# Fitting an antibody to a CZB domain protein

This site on a CZB domain-containing protein from Pseudophaeobacter arcticus poses a mixed chemical problem. Small hydrophobic side chains lie among charged helical residues and exposed loop backbone. A binder has to cover the greasy parts while offering new partners to the polar groups it takes out of water.

The target sequence: MDLHFIDPRRVDKWSAPIAINFLVKLFETATPEVGPEWSVRIFASQMKLSTLPGVMIMSDTVFREEISEAIRAHGAWKYRLRTAAMKNETNLPVQDICRDDKCRFGKWLADISPNERNRERVNKIKTLHGDFHKNAGQVAQTIADGNSAEALAALDGSTFNKKSKELTAALMEWKVSG

The starting antibody Fv, with chains VH and VL: VH: QVQLQESGPGLVKPSETLSLTCTVSGFSVNDYGWHWVRQAPGKGLEWLGVILSEEITYYNTPFTSRLTISVDTSKNQFSLKLSSVTAADTAVYYCARYEEGGDFHWGQGTLVTVSS VL: EIVLTQSPDFQSVTPKEKVTITCRASQSVNTQLHWYQQKPDQSPKLLIKHASELLSGIPSRFSGSGSGTDFTLTINSLEAEDAATYYCQQMKVFPLTFGQGTKLEIK

Structure prediction before any mutation:
């Protein structure tokens, strides 16, 4: 595909093959030290090109990056809540912590249009993600009430660890299988 | 269900270090939240401390200079070391894990006598 | 550190009578207070969690009440098997602390 006669300011009007080829060529010329796949992943994540028809490689790149970030962010919650409990933090945003629609992954997940191949998996992830935030919110409320020993014990408890591991395992499985 | 079993010497000489091990079954010791509690003969229960991570322990105030709680991943065990013991440290020692919902799971306890 | 003071230290009780044991905290523990029963040569057994929640398998003659600093364990009709030492314990903040215990004996 020849990029010289295409108006780059009209990316929203391009066919998916044209958009993909333009992005690959652009990143090949702008960042020769890194592979075009890496550059396309970064650019596509910023442009939300995963919704373009026929953008298979760019959709996979954006998807995998979003899942990886979700794993990192939700995996960090145990440390964040433990730190808050150890500091006796009483000004936690409990109502935000308990809601699965307030985090980056929750907003991204709400915009997913399930298909026949992934509908069951998307619903499973939504349920596990909601359960995780519900449990995190319960720990946050315990901390806000000043019950730091109970909160620290809950973070070591079977329920919190199980819900965290189930969400992480389901996200890893989804990342691999697409 | 977690199962906990204390082991170690039943007799320790004054000024030496009391060393006990708790063997964990049904959970990985790397889940943390491992407690020690003791009870001197005819006396009440006394919480000694908890290990919450490799880097985070809480010790009851009288024991901060003498008590170490640690984990051995290879044996799925956690341990207690109490230095410079006296007859006042004679007690039944319990290992325990706090389960959410308010219940400690207790070991059976082991008597340690500090005597010459 | 939160000190828990139980009352009485000791009580000799006739079967079928009502028994009341109190626990006072030096500062508020909200409802993060538990009651344990301990018989000679046994590990403590949890009876009541969070001030008033009776554990499954514990006889209904046991009940708990209170919040903040003042808590009560009640045995409405004492049975011979209830002879034991009873402890309150707070789970609000570290260090965890126990009351000094209340020993019940049967007359």
């Amino acid at each position: 595909m020849d990029l010289h006669f295409i108006d780059p300011r009209r990316v929203d009007k391009w066919s998916a093959p044209i958009a993909i080829n333009f992005l690959v060529k652009l990143f090949e010329t702008a960042t020769p030290e890194v592979g075009p796949e890496w550059s396309v992943r970064i650019f596509a994540s910023q442009m939300k090109l995963s919704t373009l028809p026929g953008v298979m490689i760019m959709s996979d790149t954006v998807f995998r990056e979003e899942i990886s970030e979700a794993i990192r962010a939700h995996g960090a919650w145990k440390y964040r809540l433990r730190t808050a409990a150890m500091k006796n933090e009483t000004n936690l945003p409990v109502q935000d912590i308990c809601r699965d629609d307030k985090c980056r992954f929750g907003k991204w997940l709400a915009d997913i249009s399930p298909n026949e191949r992934n509908r069951e998996r998307v619903n499973k992830i939504k349920t596990l993600h909601g359960d995780f935030h519900k449990n995190a919110g319960q720990v946050a409320q315990t901390i806000a009430d000043g019950n730091s020993a109970e909160a620290l014990a809950a973070l070591d408890g079977s329920t919190f660890n199980k819900k965290s591991k189930e969400l992480t395992a389901a996200l890893m499985e989804w990342k691999v299988s697409g | 269900q977690v199962q906990l079993q204390e082991s170690g010497p039943g007799l320790v000489k004054p000024s030496e270090t009391l060393s006990l091990t708790c063997t964990v079954s049904g959970f990985s010791v790397n889940d943390y939240g491992w407690h020690w509690v003791r009870q001197a003969p005819g006396k009440g229960l006394e919480w000694l401390g908890v290990i919450l991570s490799e880097e985070i322990t809480y010790y009851n105030t009288p024991f901060t200079s003498r008590l170490t709680i640690s984990v051995d991943t290879s044996k799925n065990q956690f341990s207690l070391k109490l230095s410079s013991v006296t007859a006042a440290d004679t007690a039944v020692y319990y290992c325990a894990r706090y389960e959410e919902g308010g219940d400690f799971h207790w070991g059976q306890g082991t008597l340690v006598t500090v005597s010459s | 550190e939160i000190v828990l003071t139980q009352s009485p230290d000791f009580q000799s009780v006739t079967p079928k009578e009502k028994v009341t044991i109190t626990c006072r905290a030096s500062q508020s523990v909200n409802t993060q207070l538990h009651w344990y029963q301990q018989k000679p040569d046994q590990s403590p057994k949890l009876l009541i969690k969070h001030a008033s929640e009776l554990l499954s398998g514990i006889p209904s003659r046991f009940s708990g009440s209170g919040s903040g600093t003042d808590f009560t364990l009640t045995i409405n009709s004492l049975e011979a098997e209830d002879a034991a030492t009873y402890y309150c314990q707070q789970m609000k903040v570290f260090p965890l602390t126990f009351g000094q215990g209340t020993k019940l004996e049967i007359k």

Numbering runs sequentially along each chain and follows no antibody scheme. All structures and outcomes here are computed predictions, untested by experiment.

1. Is predicted binding lower or higher after VH E100D? Neither: it is essentially the same. In CDR-H3, Glu100 hydrogen bonds to the side chain and backbone of target Thr159. The shorter aspartate only rests against that residue, while VH Phe27 and Glu99 pick up contacts with target Ser158 that may compensate. Glu100 stays.

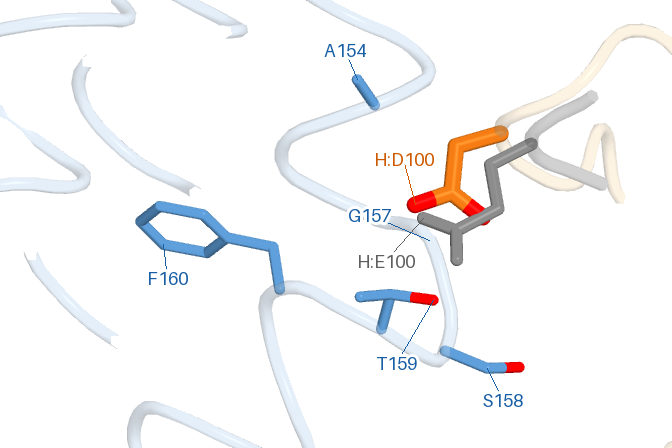
VH E100D near target Gly157, Ser158 and Thr159, with the old side chain gray, the new one orange and target residues blue. Dashes in these pictures mark polar contacts in a single prediction; the description keeps to bonds found in a majority of the models.

2. Up, down or flat: where does modelled binding go after VH Y98N? Down. Tyr98, also in CDR-H3, hydrogen bonds to target Glu150 and lies against Ala153. Asparagine is probably too short to do both jobs, though this candidate cannot be placed reliably enough to say what it touches.

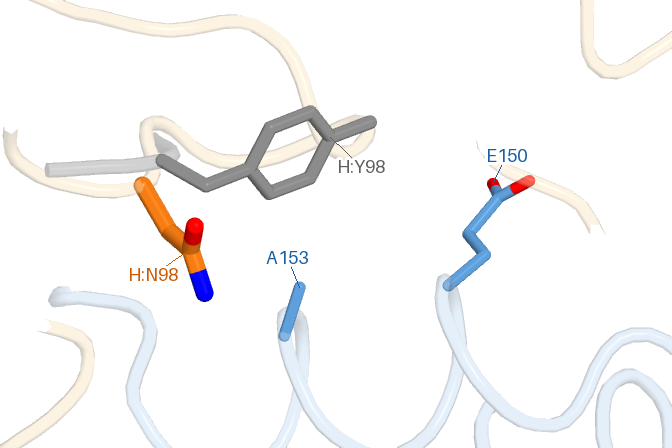
VH Y98N beside target Glu150 and Ala153.

3. True or false: the VH G33N candidate and the best design so far are predicted to bind about equally? True. Gly33 in CDR-H1 only grazes target Asp156, whereas asparagine contacts target Ala153 and hydrogen bonds to its backbone. VH Arg97 loses its bond to the target Asp156 backbone, perhaps cancelling the gain, and the substitution is not kept.

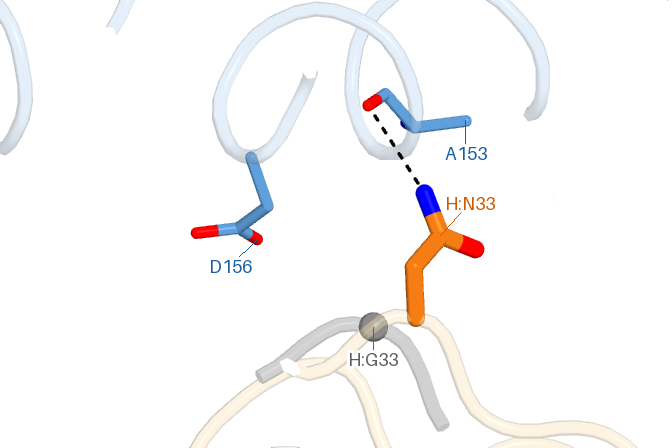
VH G33N beside target Ala153 and Asp156.

4. Is VH Y98F a neutral change? No, it is predicted to be highly detrimental. Phenylalanine keeps the ring but lacks the hydroxyl that bonds to target Glu150, which suggests that this bond matters. The model settles on no reliable arrangement, so contacts cannot explain why the loss is larger than with asparagine.

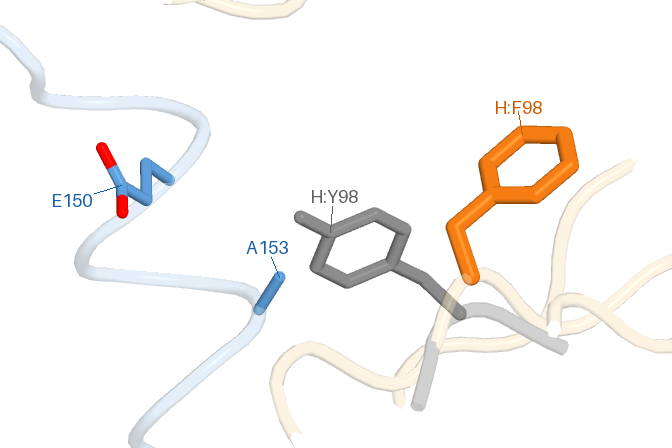
VH Y98F with target Glu150 and Ala153.

5. Suppose VH G33S is introduced: is binding predicted to drop? No, it is predicted to rise, and this becomes the best design so far. Where glycine brushes target Asp156, serine sits against target Ala153. Next door, VH Tyr32 gains a backbone-to-backbone hydrogen bond with target Asp156, while VH Arg97 loses its bond to that residue.

VH Asp31 also trades its salt bridge with target Lys165 for a hydrogen bond to Asn161, and VL Met91 trades a backbone bond with target Glu150 for contact with Ala149. Serine may fill a small gap and seat CDR-H1 more comfortably than the larger asparagine does.

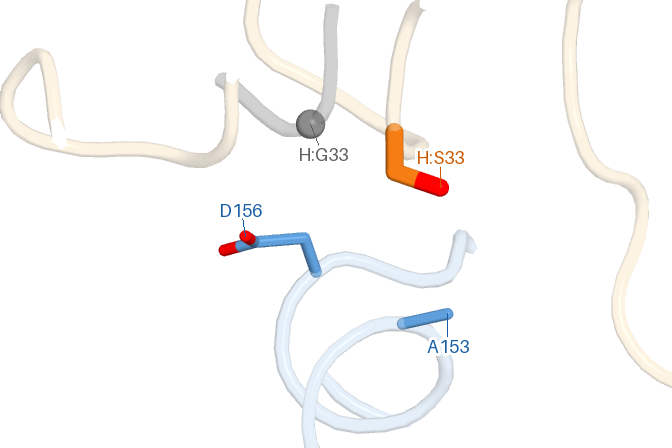
VH G33S with target Ala153 and Asp156.

6. Is VH L52Y an improvement over the best design so far? No, predicted binding takes a step backward. Leu52 in CDR-H2 makes a hydrophobic contact with target Leu152. Tyrosine keeps it and also reaches target Asp156, but a bulky ring beside a carboxylate may cost more than the extra contact returns.

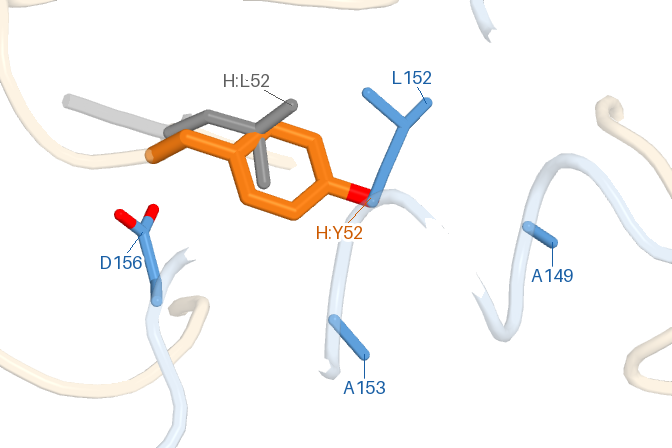
VH L52Y near target Leu152 and Asp156, with the old binder overlaid on the new pose.

7. Is computed binding lower or higher after VL F94L? Neither, so Phe94 stays. Both side chains at this CDR-L3 position cover target Ala149 and Leu152, suggesting that the patch needs a hydrophobic partner but not necessarily a ring. Elsewhere, VH Tyr58 leaves target Leu152, while VH Asp31 and Ser53 gain polar links to target Lys165 and Lys78, respectively.

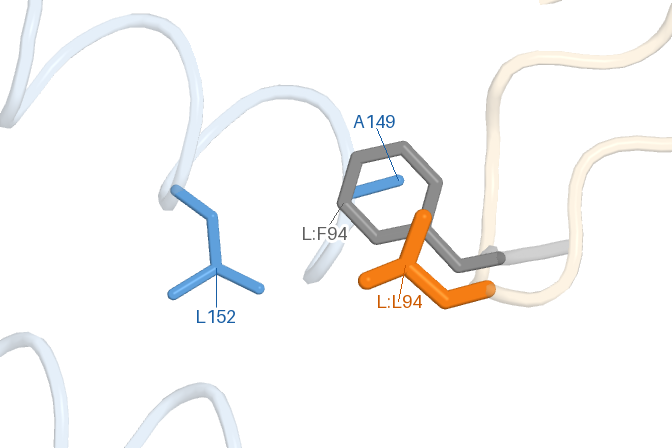
VL F94L beside target Ala149 and Leu152.

8. Does predicted binding go up, go down or stay flat after VH Y98E? It goes far down. Tyrosine now lies against both target Glu150 and Ala153, and still hydrogen bonds to the former. The candidate has no dependable bound structure, but repulsion between the new carboxylate and target Glu150 is a plausible cause.

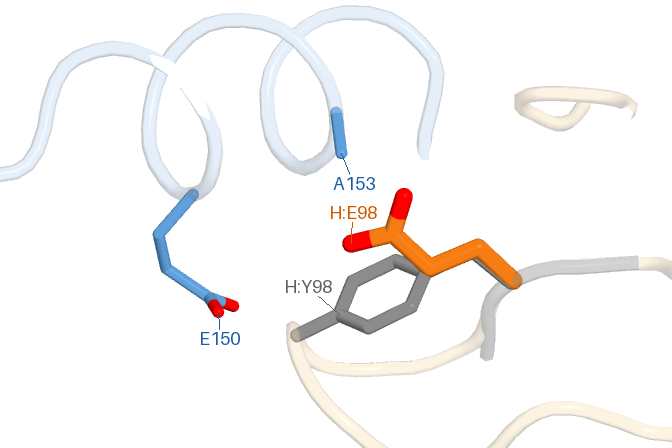
VH Y98E overlaid on the earlier pose, with target Glu150 and Ala153.

9. True or false: VH Y98L roughly matches the best design so far? False, it is predicted to bind worse. Leucine retains the contact with target Ala153 but neither touches nor bonds to Glu150. Hydrophobic contact alone appears to do only part of tyrosine's job.

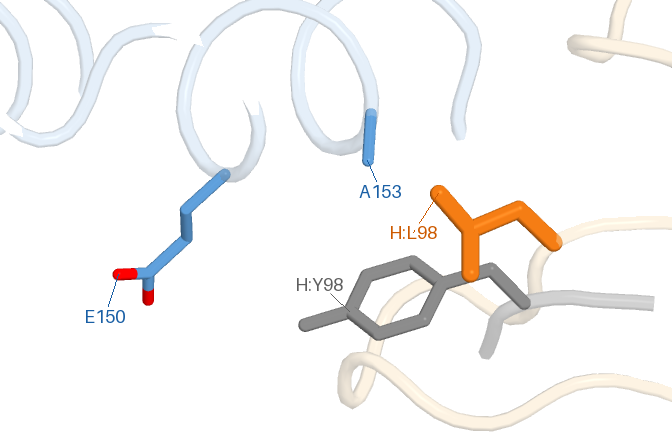
VH Y98L beside target Glu150 and Ala153.

10. Is VH Y98R neutral for binding? No, the predicted loss is large. Arginine could in principle replace tyrosine's hydrogen bond to target Glu150 with a salt bridge, yet no trustworthy placement emerges. Opposite charge seems a poor substitute for tyrosine's combination of shape and hydroxyl.

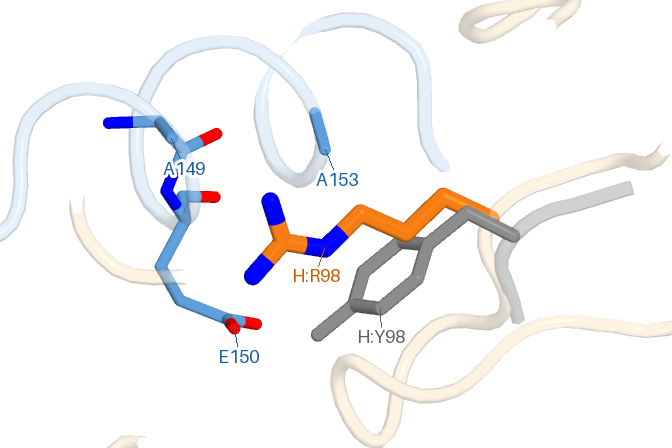
VH Y98R overlaid on the earlier pose, with target Ala149, Glu150 and Ala153.

11. With VL K92F in place, is binding predicted to drop? Yes, steeply. Lys92 in CDR-L3 runs along target loop residues Gly146 and Asn147, and its backbone hydrogen bonds to the backbone of target Ser148 and Ala149. A rigid, wholly nonpolar ring may disturb this close polar fit, though the new contacts are too uncertain to confirm it.

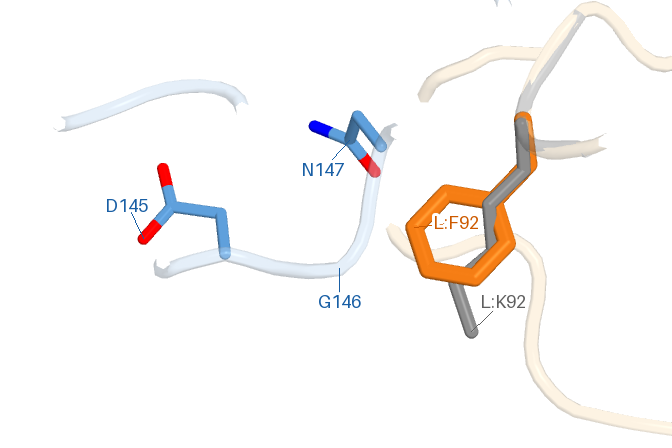
VL K92F overlaid on the earlier pose, with target Asp145, Gly146 and Asn147.

12. Does VH S53W improve on the best design so far? No, it is a predicted setback. Ser53 in CDR-H2 hydrogen bonds to target Arg82 and Asp156 through its hydroxyl, and to Asp156 through its backbone. Tryptophan leans on target Lys78 and Arg82, and bonds to Arg82 and Asp156 through its backbone alone. Although VH Asp31 regains its salt bridge with target Lys165, losing the small hydroxyl side chain seems to count for more.

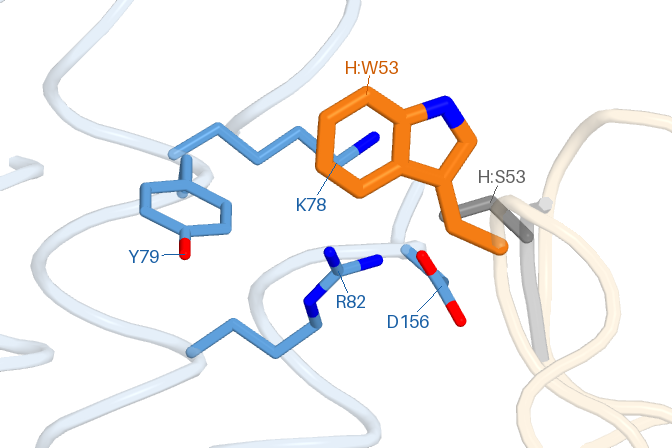
VH S53W among target Lys78, Tyr79, Arg82 and Asp156.

13. Is modelled binding lower or higher after VH E54I? It is essentially unchanged, and Glu54 stays. This CDR-H2 glutamate touches and hydrogen bonds to target Tyr79 and forms a salt bridge with Arg82, while isoleucine simply rests on Arg82. Those polar links may yield little once the cost of shedding water is paid.

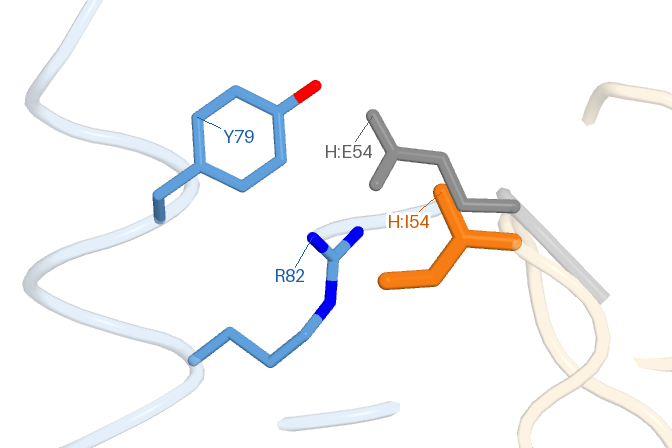
VH E54I beside target Tyr79 and Arg82.

14. Up, down or flat after VH N30R? Predicted binding is flat, and the substitution is set aside. Asparagine and arginine alike only skim target Asn161, so this CDR-H1 position is probably too peripheral for the added charge to matter.

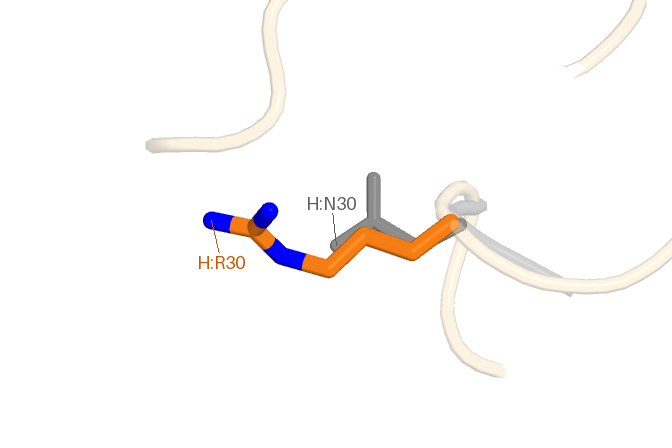
VH N30R, with no target residue close enough to draw.

15. True or false: VL K92H is expected to bind about as well as the best design so far? True, and Lys92 stays. Histidine preserves the contacts with target Gly146 and Asn147 and the backbone bonds to Ser148 and Ala149, adding a hydrogen bond to Asn147. A ring can therefore fit here, and histidine's polarity or smaller size may be what separates it from phenylalanine.

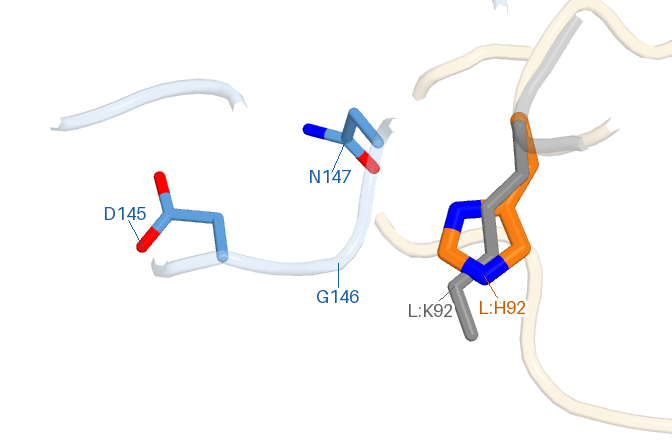
VL K92H beside target Asp145, Gly146 and Asn147.

16. Is VH W34K a neutral change? No, it is predicted to help, and it joins VH G33S in the best design so far. Neither residue at this CDR-H1 position touches the target consistently. Elsewhere, VH Tyr32 gains contact with target Gly157, and VL Met91 gains contact and a backbone bond with target Glu150. VH Glu100 loses its contact with target Gly157 and its bonds to the backbone of Ser158 and Thr159.

The benefit is presumably indirect, perhaps a shift in the loops, and the contacts do not establish its cause. This position usually faces the antibody core, so a lysine there calls for a check on folding.

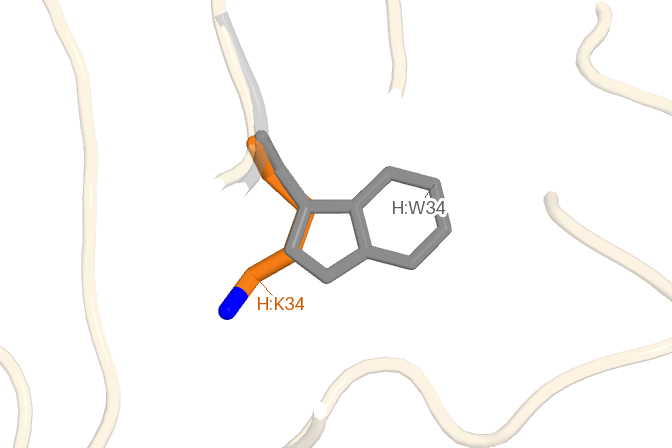
VH W34K, with no target residue near enough to show.

17. Suppose VH S53P is introduced: is binding predicted to drop? Yes, so Ser53 stays. Proline has neither a hydroxyl nor a backbone NH, and it touches target Asp156 without any of serine's hydrogen bonds to Arg82 or Asp156. VH Ser33 also loses contact with target Ala153. As with tryptophan, the missing hydroxyl is a likely part of the cost.

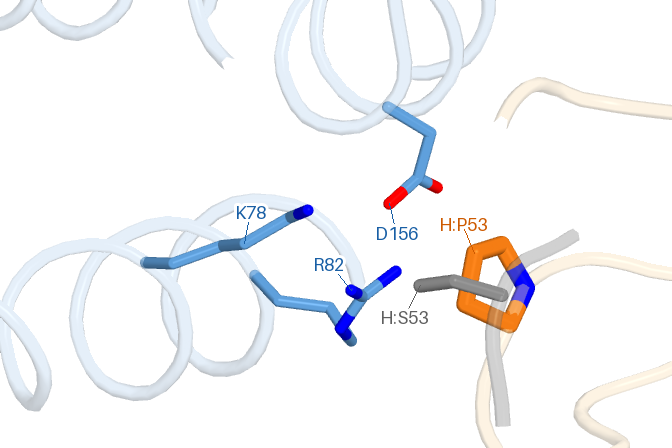
VH S53P among target Lys78, Arg82 and Asp156.

The best design overall carries VH G33S + W34K and is predicted to bind far better than the start, with a confidently modelled interface.

Its sequence: VH: QVQLQESGPGLVKPSETLSLTCTVSGFSVNDYSKHWVRQAPGKGLEWLGVILSEEITYYNTPFTSRLTISVDTSKNQFSLKLSSVTAADTAVYYCARYEEGGDFHWGQGTLVTVSS VL: EIVLTQSPDFQSVTPKEKVTITCRASQSVNTQLHWYQQKPDQSPKLLIKHASELLSGIPSRFSGSGSGTDFTLTINSLEAEDAATYYCQQMKVFPLTFGQGTKLEIK

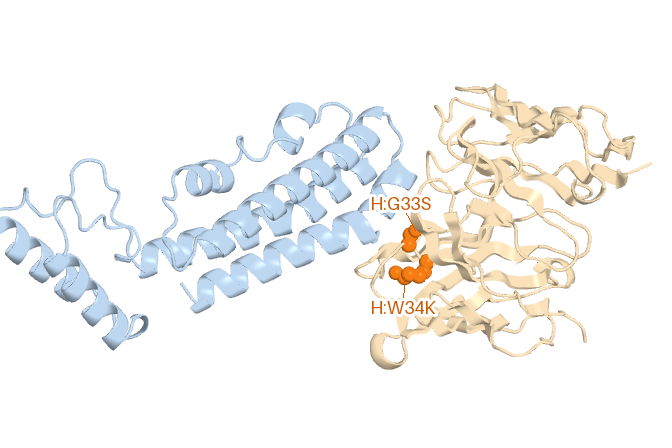
The whole final complex, with the target pale blue, the binder pale orange and the side chains of VH G33S + W34K as orange spheres.

What does this target want from a binder? The predictions favor tyrosine at VH 98, bonding to target Glu150 while covering Ala153, and serine at VH 53, linking target Arg82 and Asp156. They favor lysine or histidine at VL 92, whose backbone pairs with target Ser148 and Ala149. The hydrophobic patch around target Leu152 suits leucine at VH 52 and either phenylalanine or leucine at VL 94. In CDR-H1, serine is preferred at VH 33 and, alongside it, lysine at VH 34, apparently for indirect reasons.

VH 30, 54 and 100 each tolerate the one alternative tried. The predictions argue against replacing VH Tyr98, even with phenylalanine, and against tyrosine at VH 52, tryptophan or proline at VH 53, and phenylalanine at VL 92.